# A nanobody against an FHA domain-containing protein

A tryptophan, one residue from the end of the chain, is the most distinctive feature of this site on an FHA domain-containing protein from a Vulcanimicrobiota bacterium. The site also takes in stretches of strand and an aspartate-rich loop. The binder was a nanobody of 115 residues. All the complexes described here were computer models, and every binding outcome was predicted from them rather than measured.

Target sequence: MTFAASMRIGSLEVLTAMAVFASMGLRMRTPPRLPSGPVRVQLEVQHQSRSRELAGVLPFVIGRSADTDLLILDPEVSRRHAILEAENGAVFLTDLQSRNGTYLNGRRIRESIEVRPGDHVDVGTARILFQGSGPWT

Starting nanobody: EVQLVESGGGLVQAGESLRLSCAASGSTSSIYIWGWYRQPPGKQREGVAAIKRTGTTHYAESVKGRFAISKANAKNTVYLQMNSLRPEDTAVYYCKVTVFIDDYWGQGTQVTVSS

Computed backbone of the complex, before any changes:
């Protein structure tokens, strides 16, 4: 539970800067640099003692509403709870002002933060294991 | 398991339009994303357009503004409207769907654009 935190000290500084840019609104999405296309992610979702792998394409909204990319039927999940987005070739997790918060590796996030393979995201009583990302093609 | 059938390809002149269709059958209730891909002669297959269950669309830069993807949920069919066609749009066009982690591909339909 401890070495992941120490490996993130430099990443936390970078993610804090990226989160400040992301919190400046939609204008902070990456300017066009190189065409990259949409980003595909692979997840394992664990909820109510069930587990299922799935693919998604960013931006990827997590919530209790049927119009989200990942629907979690859980009263502790907000209708639009959290979002995964691509930024400069990396995947970022942002809480969408959810009632109960979004947790990355057990810590509540307060700004946009990078997610890496092996990280887990907790939303309500669900756990989402981030397995990786790649190009849409 | 999902089966896909593309249709609507053919030979057209530059500047004309075509509409491709992709009909899905089988276990279609869990399809998350529909996509169109193309393989130009002698080149690698490339993504063209995609639409998510949520309605969000994505396009390759080379077709943006000319092509439009849409779906008819009641028919389990996705369409690619291709306007202002160019010779470089010549390719075999493939439909793909993703259900969870599984990708299912159609057999492809030829689109040839002559100058």
């Amino acid at each position: 539970m401890t070495f992941a935190a120490s490996m993130r000290i430099g990443s936390l500084e970078v993610l804090t800067a990226m989160a400040v840019f992301a919190s400046m609104g939609l204008r902070m999405r990456t300017p066009p640099r190189l065409p990259s296309g949409p980003v595909r992610v692979q997840l394992e979702v664990q909820h109510q003692s069930r587990s299922r792998e799935l693919a998604g394409v960013l931006p990827f909204v997590i919530g209790r509403s049927a119009d989200t990319d990942l629907l979690i039927l859980d009263p502790e999940v907000s209708r639009r709870h959290a979002i995964l987005e691509a930024e400069n070739g990396a995947v970022f997790l942002t809480d969408l002002q959810s009632r109960n918060g979004t947790y990355l590796n057990g810590r509540r996030i307060r700004e946009s933060i990078e997610v890496r393979p092996g990280d887990h995201v907790d939303v309500g009583t669900a756990r989402i294991l981030f397995q990786g990302s790649g190009p849409w093609t | 398991e999902v089966q896909l059938v593309e249709s609507g390809g053919g030979l057209v002149q530059a500047g004309e339009s075509l509409r491709l269709s992709c009909a899905a059958s089988g276990s279609t209730s869990s399809i998350y994303i529909w996509g169109w891909y193309r393989q130009p002669p002698g080149k690698q297959r490339e993504g063209v357009a995609a639409i998510k269950r949520t309605g969000t669309t994505h396009y390759a830069e080379s077709v943006k503004g000319r092509f439009a993807i849409s779906k008819a949920n009641a028919k389990n069919t996705v369409y690619l409207q291709m306007n202002s066609l160019r010779p470089e749009d010549t390719a075999v066009y493939y439909c793909k769907v993703t259900v969870f982690i599984d990708d299912y591909w159609g057999q492809g339909t030829q689109v040839t654009v002559s100058s």

Residues are numbered sequentially along each chain, without an antibody numbering scheme. Each mutant was made from the best design so far and compared with it.

## CDR1 and CDR2 at the aspartate-rich loop

The first mutant changed lysine 52 to arginine in CDR2 and isoleucine 101 to asparagine in CDR3. The lysine had formed a salt bridge with target Asp69 and hydrogen bonds to the backbone of Val57 and Pro59, while the isoleucine lay against target Glu53 and Leu54. Predicted recognition of the target was far poorer than in the starting design. No reliable complex emerged. Arginine may have been too bulky for the lysine's niche, or asparagine too polar for its position, but the effects could not be separated.

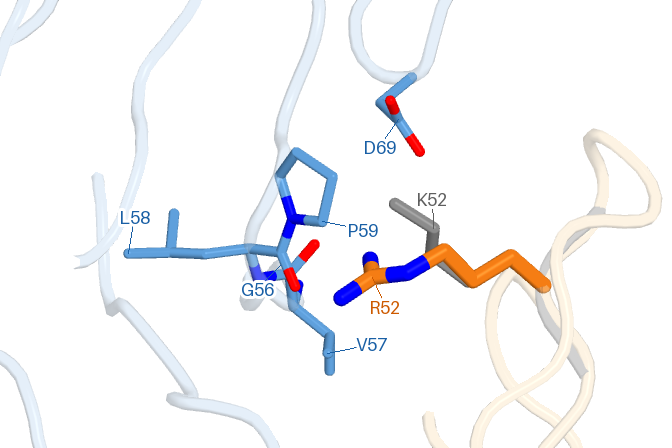
Lysine 52 to arginine, laid onto the earlier pose near target Val57, Pro59 and Asp69, with the old side chain gray, the new one orange and target residues blue. Each close-up shows one of several predicted models, with close polar atoms joined by dashes; only those that persist from model to model count as bonds in the text.

The next mutant combined tyrosine 32 to serine, in CDR1, with lysine 52 to asparagine. The tyrosine had touched target Gly56 and hydrogen-bonded to Asp69, the lysine's salt-bridge partner. With these changes, the binder was expected to bind less tightly. Its pose shifted, with Ser32 bonding to the target backbone at Ala55 and Asn52 at Pro59. Neither short side chain engaged Asp69, a loss that new contacts elsewhere apparently did not repay.

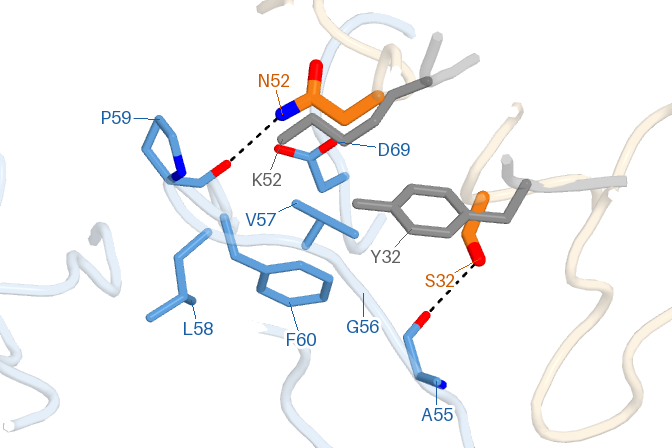
Tyrosine 32 to serine and lysine 52 to asparagine, with target Ala55, Pro59 and Asp69.

## CDR3 along the target's strands

In CDR3, aspartate 103 had formed a salt bridge with target Arg40. For aspartate 103 to valine, the model expected binding to fall steeply. It could not place the nanobody with confidence. Valine cannot pair with arginine, and the starting interface may have depended on that pairing.

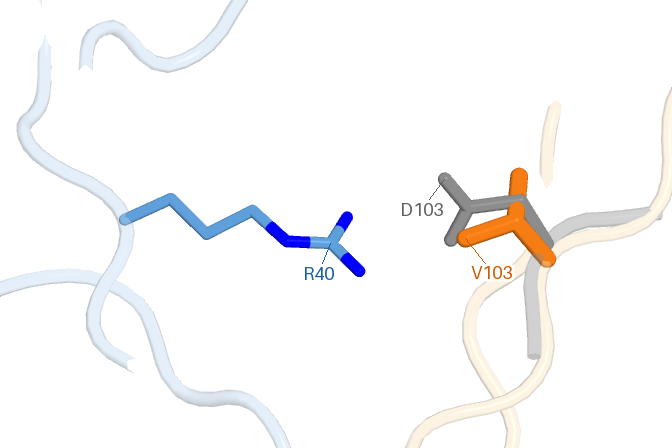
Aspartate 103 to valine, laid onto the earlier pose beside target Arg40.

Isoleucine 101 to leucine altered only the shape of the side chain resting on target Glu53 and Leu54. Under this change, the interface was predicted to become much weaker. The binding mode became uncertain, leaving no contacts to explain so large an effect. Isoleucine branches at its beta carbon, which favors an extended backbone and may have helped hold CDR3 against the target strand.

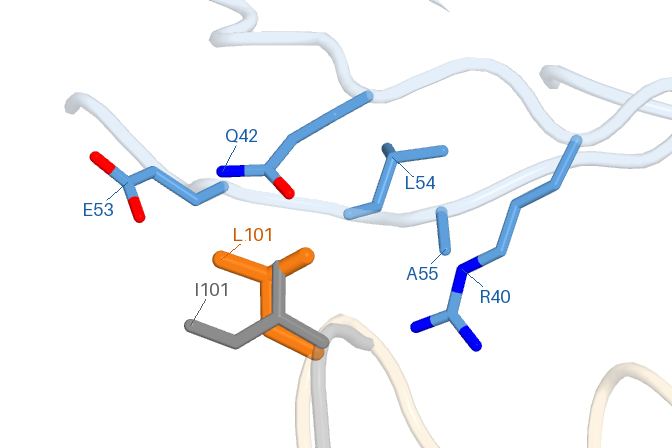
Isoleucine 101 to leucine, with target Glu53, Leu54 and Ala55.

Lysine 96 to leucine removed a positive charge that sat close to another, target Arg40. This mutant was predicted to lose much of its affinity for the target. No dependable pose was found. Relief of repulsion would suggest the opposite result, so the lysine may have had a role that its starting contacts did not reveal.

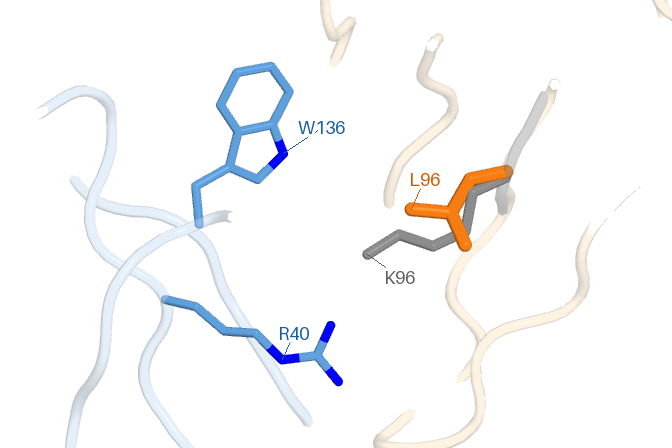
Lysine 96 to leucine, laid onto the earlier pose near target Arg40 and Trp136.

Another mutant paired arginine 53 to aspartate, in CDR2, with phenylalanine 100 to histidine, in CDR3. The arginine had hydrogen-bonded to the target backbone at Ala66, Thr68 and Asp69. The phenylalanine had leaned on target Arg52 and Leu54, its main chain bonded to that of Ala55. Grafting both changes onto the starting design greatly loosened its predicted grip, and the model settled on no clear arrangement. An aspartate facing an acidic loop was a plausible cause, although the histidine could also have contributed.

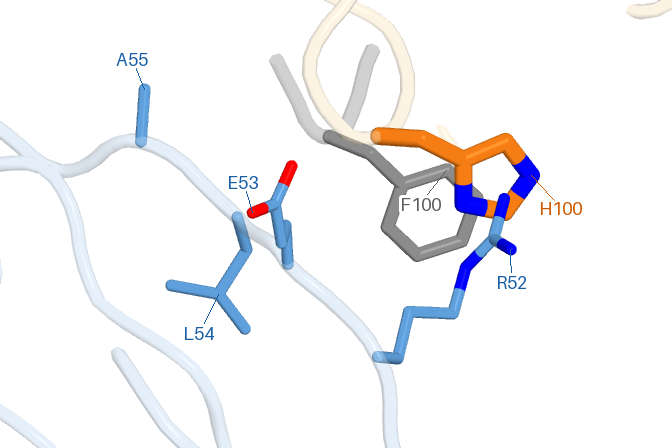
Phenylalanine 100 to histidine, laid onto the earlier pose by target Arg52, Leu54 and Ala55.

## The flanks of CDR2

Histidine 58 to phenylalanine replaced a polar ring that had touched only target Pro38. In this mutant, predicted recognition of the target was greatly improved, and it became the best design so far. Phe58 reached both Pro38 and Val57, a nonpolar surface that probably suited the larger, more hydrophobic ring. Elsewhere, binder Tyr32 gained contact with target Val57, Lys96 bonded to the backbone of target Thr137, and the main chain of Ile101 bonded to target Arg40. Binder Phe100 lost touch with target Leu54.

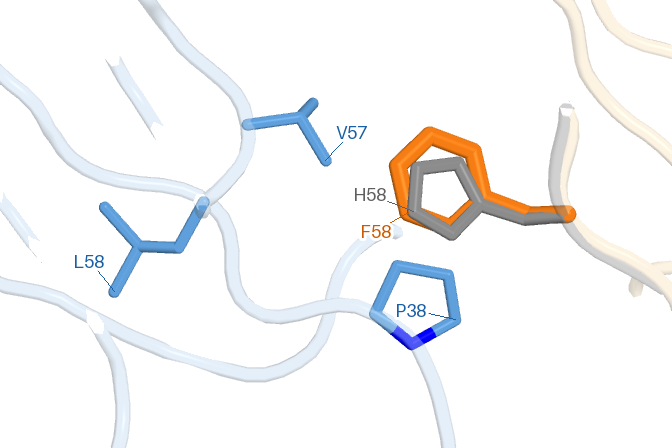
Histidine 58 to phenylalanine, with the old binder laid onto the new pose beside target Pro38 and Val57.

Threonine 54 had rested against target Thr68 and Asp69. With threonine 54 to isoleucine, the binder was expected to bind more tightly, and this change was carried forward alongside Phe58. Ile54 extended the contact to target Asp67, while binder Lys52 settled against Val57 and Asp69. Even an acidic loop offers carbon atoms to pack against, and the larger side chain probably covered more of them.

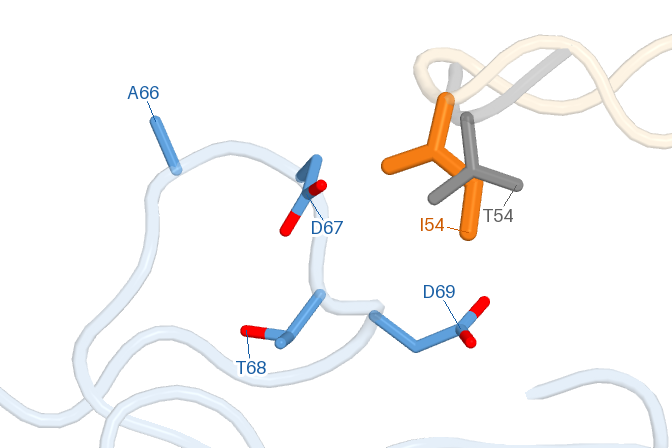
Threonine 54 to isoleucine, with target Asp67, Thr68 and Asp69.

## Around the strand from Arg52 to Val57

Binder Phe100 now lay against target Arg52 and kept its main-chain bond to Ala55. For phenylalanine 100 to aspartate, the model expected binding to hold about level, and the best design so far stayed as it was. Asp100 retained the main-chain bond and formed a salt bridge with Arg52. A ring and a carboxylate seemed to be comparable ways of meeting this arginine.

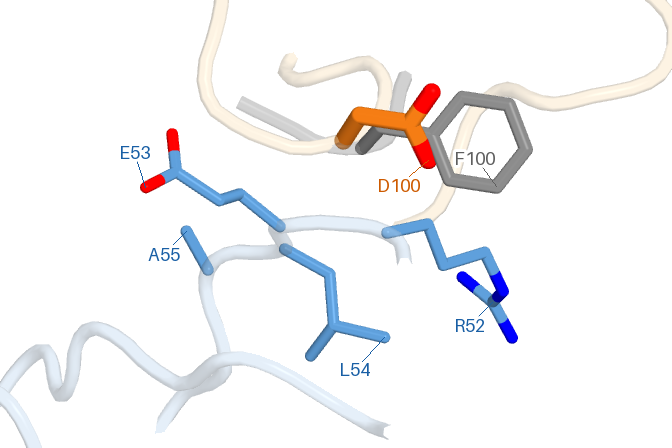
Phenylalanine 100 to aspartate, with target Arg52 and Ala55.

Tyrosine 32 to phenylalanine removed a single hydroxyl. The tyrosine had packed against target Gly56, Phe60 and Asp69, and hydrogen-bonded to Asp69 and the backbone of Val57. Under this change, the computed interface became much weaker. Phe32 kept all three packing partners but lost both hydrogen bonds. This clean comparison suggested that the hydroxyl supplied something the ring alone could not.

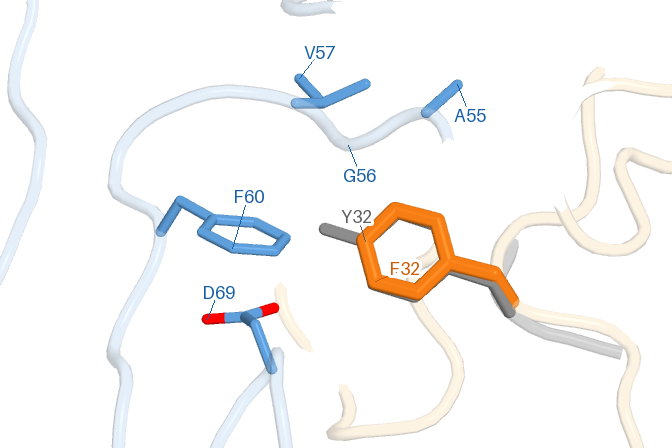
Tyrosine 32 to phenylalanine, with target Gly56, Val57, Phe60 and Asp69.

Isoleucine 54 to leucine came together with isoleucine 101 to serine. The first isoleucine had covered target Asp67, Thr68 and Asp69, and the second Glu53 and Leu54. The mutant was predicted to lose a great deal of affinity, and its placement on the target was unreliable. Losing Ile101 might have sufficed, given the earlier leucine result there, so little could be concluded about leucine at binder position 54.

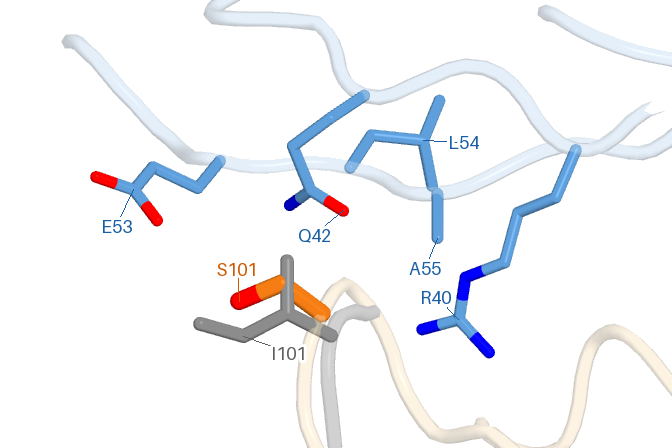
Isoleucine 101 to serine, with target Glu53, Leu54 and Ala55.

Phenylalanine 100 to proline affected both the ring on target Arg52 and the main chain bonded to Ala55. Grafting it onto the best design so far sharply loosened the predicted grip. No convincing complex was obtained. Proline lacks an amide hydrogen and restricts the backbone, so it probably disrupted the pairing with the target strand.

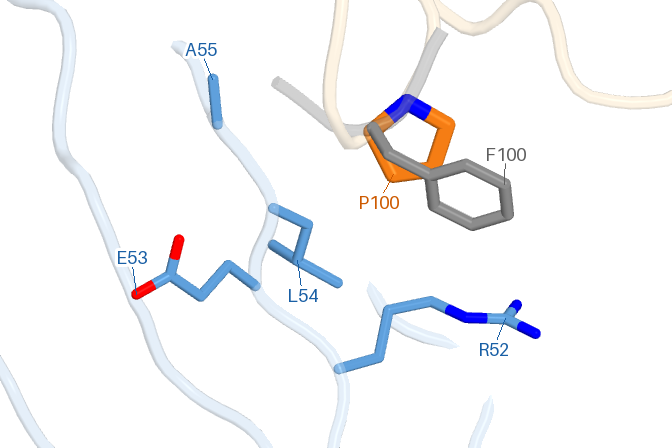
Phenylalanine 100 to proline, laid onto the earlier pose near target Arg52 and Ala55.

## From the tryptophan patch to the charged partners

The next mutant joined alanine 50 to leucine, in CDR2, with phenylalanine 100 to aspartate. The alanine had touched only target Trp136, and the phenylalanine had met target Arg52 and Ala55 as before. Predicted recognition improved over the best design so far, and both changes were kept.

Leu50 spanned target Pro38 and Trp136, and binder Thr98 also reached the tryptophan, although Tyr37 stopped packing on it. Asp100 formed a salt bridge with target Arg52, touched Leu54 and kept the bond to Ala55. Target Arg40 lost both its salt bridge with binder Asp103 and its proximity to Lys96. Since Asp100 alone had made little difference, the gain probably came from leucine filling the nonpolar patch, perhaps in concert with the aspartate.

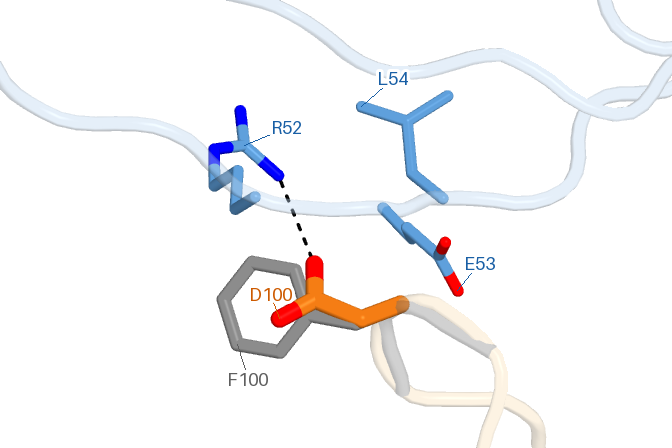
Phenylalanine 100 to aspartate in the double mutant, with target Arg52, Glu53 and Leu54.

Aspartate 100 to tyrosine put a ring in place of the carboxylate paired with target Arg52. With this change, the binder was expected to bind less tightly. Tyr100 hydrogen-bonded to Arg52, packed against it and Leu54, and retained the bond to Ala55. The lost salt bridge may have mattered, but phenylalanine had earlier matched aspartate, so the contacts did not fully explain the result.

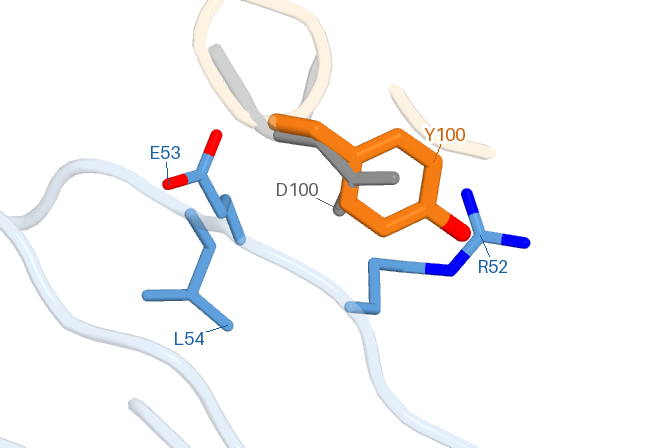
Aspartate 100 to tyrosine, with target Arg52, Glu53 and Leu54.

Binder Lys52 by now packed against target Val57 and Asp69, besides making its salt bridge and two hydrogen bonds to the backbone. For lysine 52 to valine, the model expected binding to drop sharply. The nanobody had no well-defined position on the target. Valine has neither the reach nor the charged amine for those bonds, and this single change suggested that the lysine was an anchor.

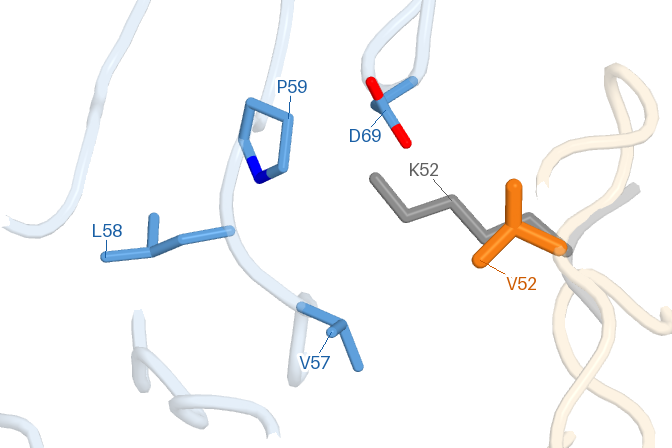
Lysine 52 to valine, laid onto the earlier pose near target Val57, Pro59 and Asp69.

Aspartate 100 to threonine replaced the side chain that paired with target Arg52 and touched Leu54. Under this change, the interface was predicted to become far weaker. Thr100 kept only the main-chain bond to Ala55. Binder Arg53 also lost its bond to target Ala66, and Lys96 again lay near target Arg40. Threonine apparently could not engage Arg52, having neither a negative charge nor a broad ring.

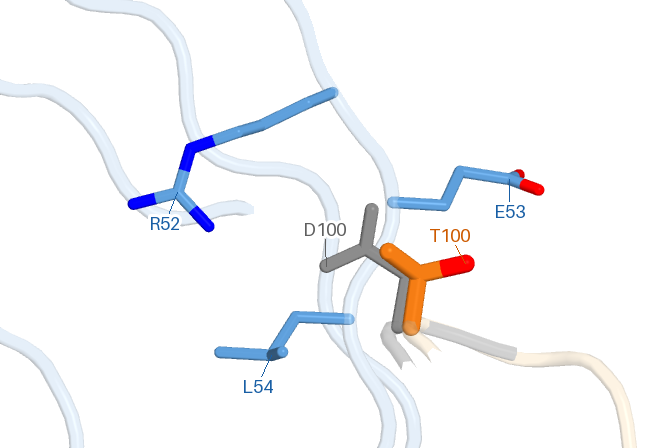
Aspartate 100 to threonine, with target Arg52, Glu53 and Leu54.

## What the target wants from a binder

The best design overall carried four changes: alanine 50 to leucine, threonine 54 to isoleucine, histidine 58 to phenylalanine and phenylalanine 100 to aspartate. It was predicted to bind far better than the starting nanobody, with a confidently modeled interface.

Final nanobody: EVQLVESGGGLVQAGESLRLSCAASGSTSSIYIWGWYRQPPGKQREGVALIKRIGTTFYAESVKGRFAISKANAKNTVYLQMNSLRPEDTAVYYCKVTVDIDDYWGQGTQVTVSS

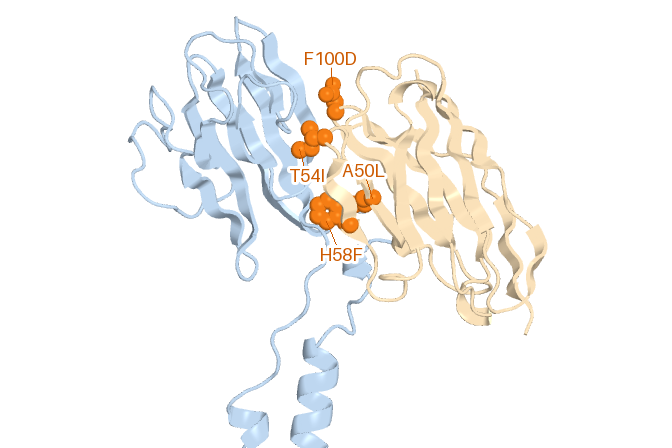
The whole final complex, with the target pale blue, the binder pale orange and the side chains that differ from the start as orange spheres.

The predictions favored precise polar partners for target Asp69 and the nearby backbone: a hydroxyl-bearing tyrosine at binder position 32 and a lysine at 52. Binder Arg53 also bonded to this loop, though it was never changed alone. Around that center they favored larger nonpolar side chains, with Phe58 on target Pro38 and Val57, Ile54 on Asp67 and Thr68, and probably Leu50 on Pro38 and Trp136.

In CDR3, they favored isoleucine at 101 and a residue at 100 that both bonded to the main chain of target Ala55 and engaged Arg52, as aspartate and phenylalanine did. They argued against proline, threonine and, less strongly, tyrosine at 100, and against even a swap to leucine at 101. Nonpolar replacements for the binder's Lys52, Lys96 and Asp103 were also disfavored, although Asp103 was tested only in the starting design and its salt bridge was absent from the final one.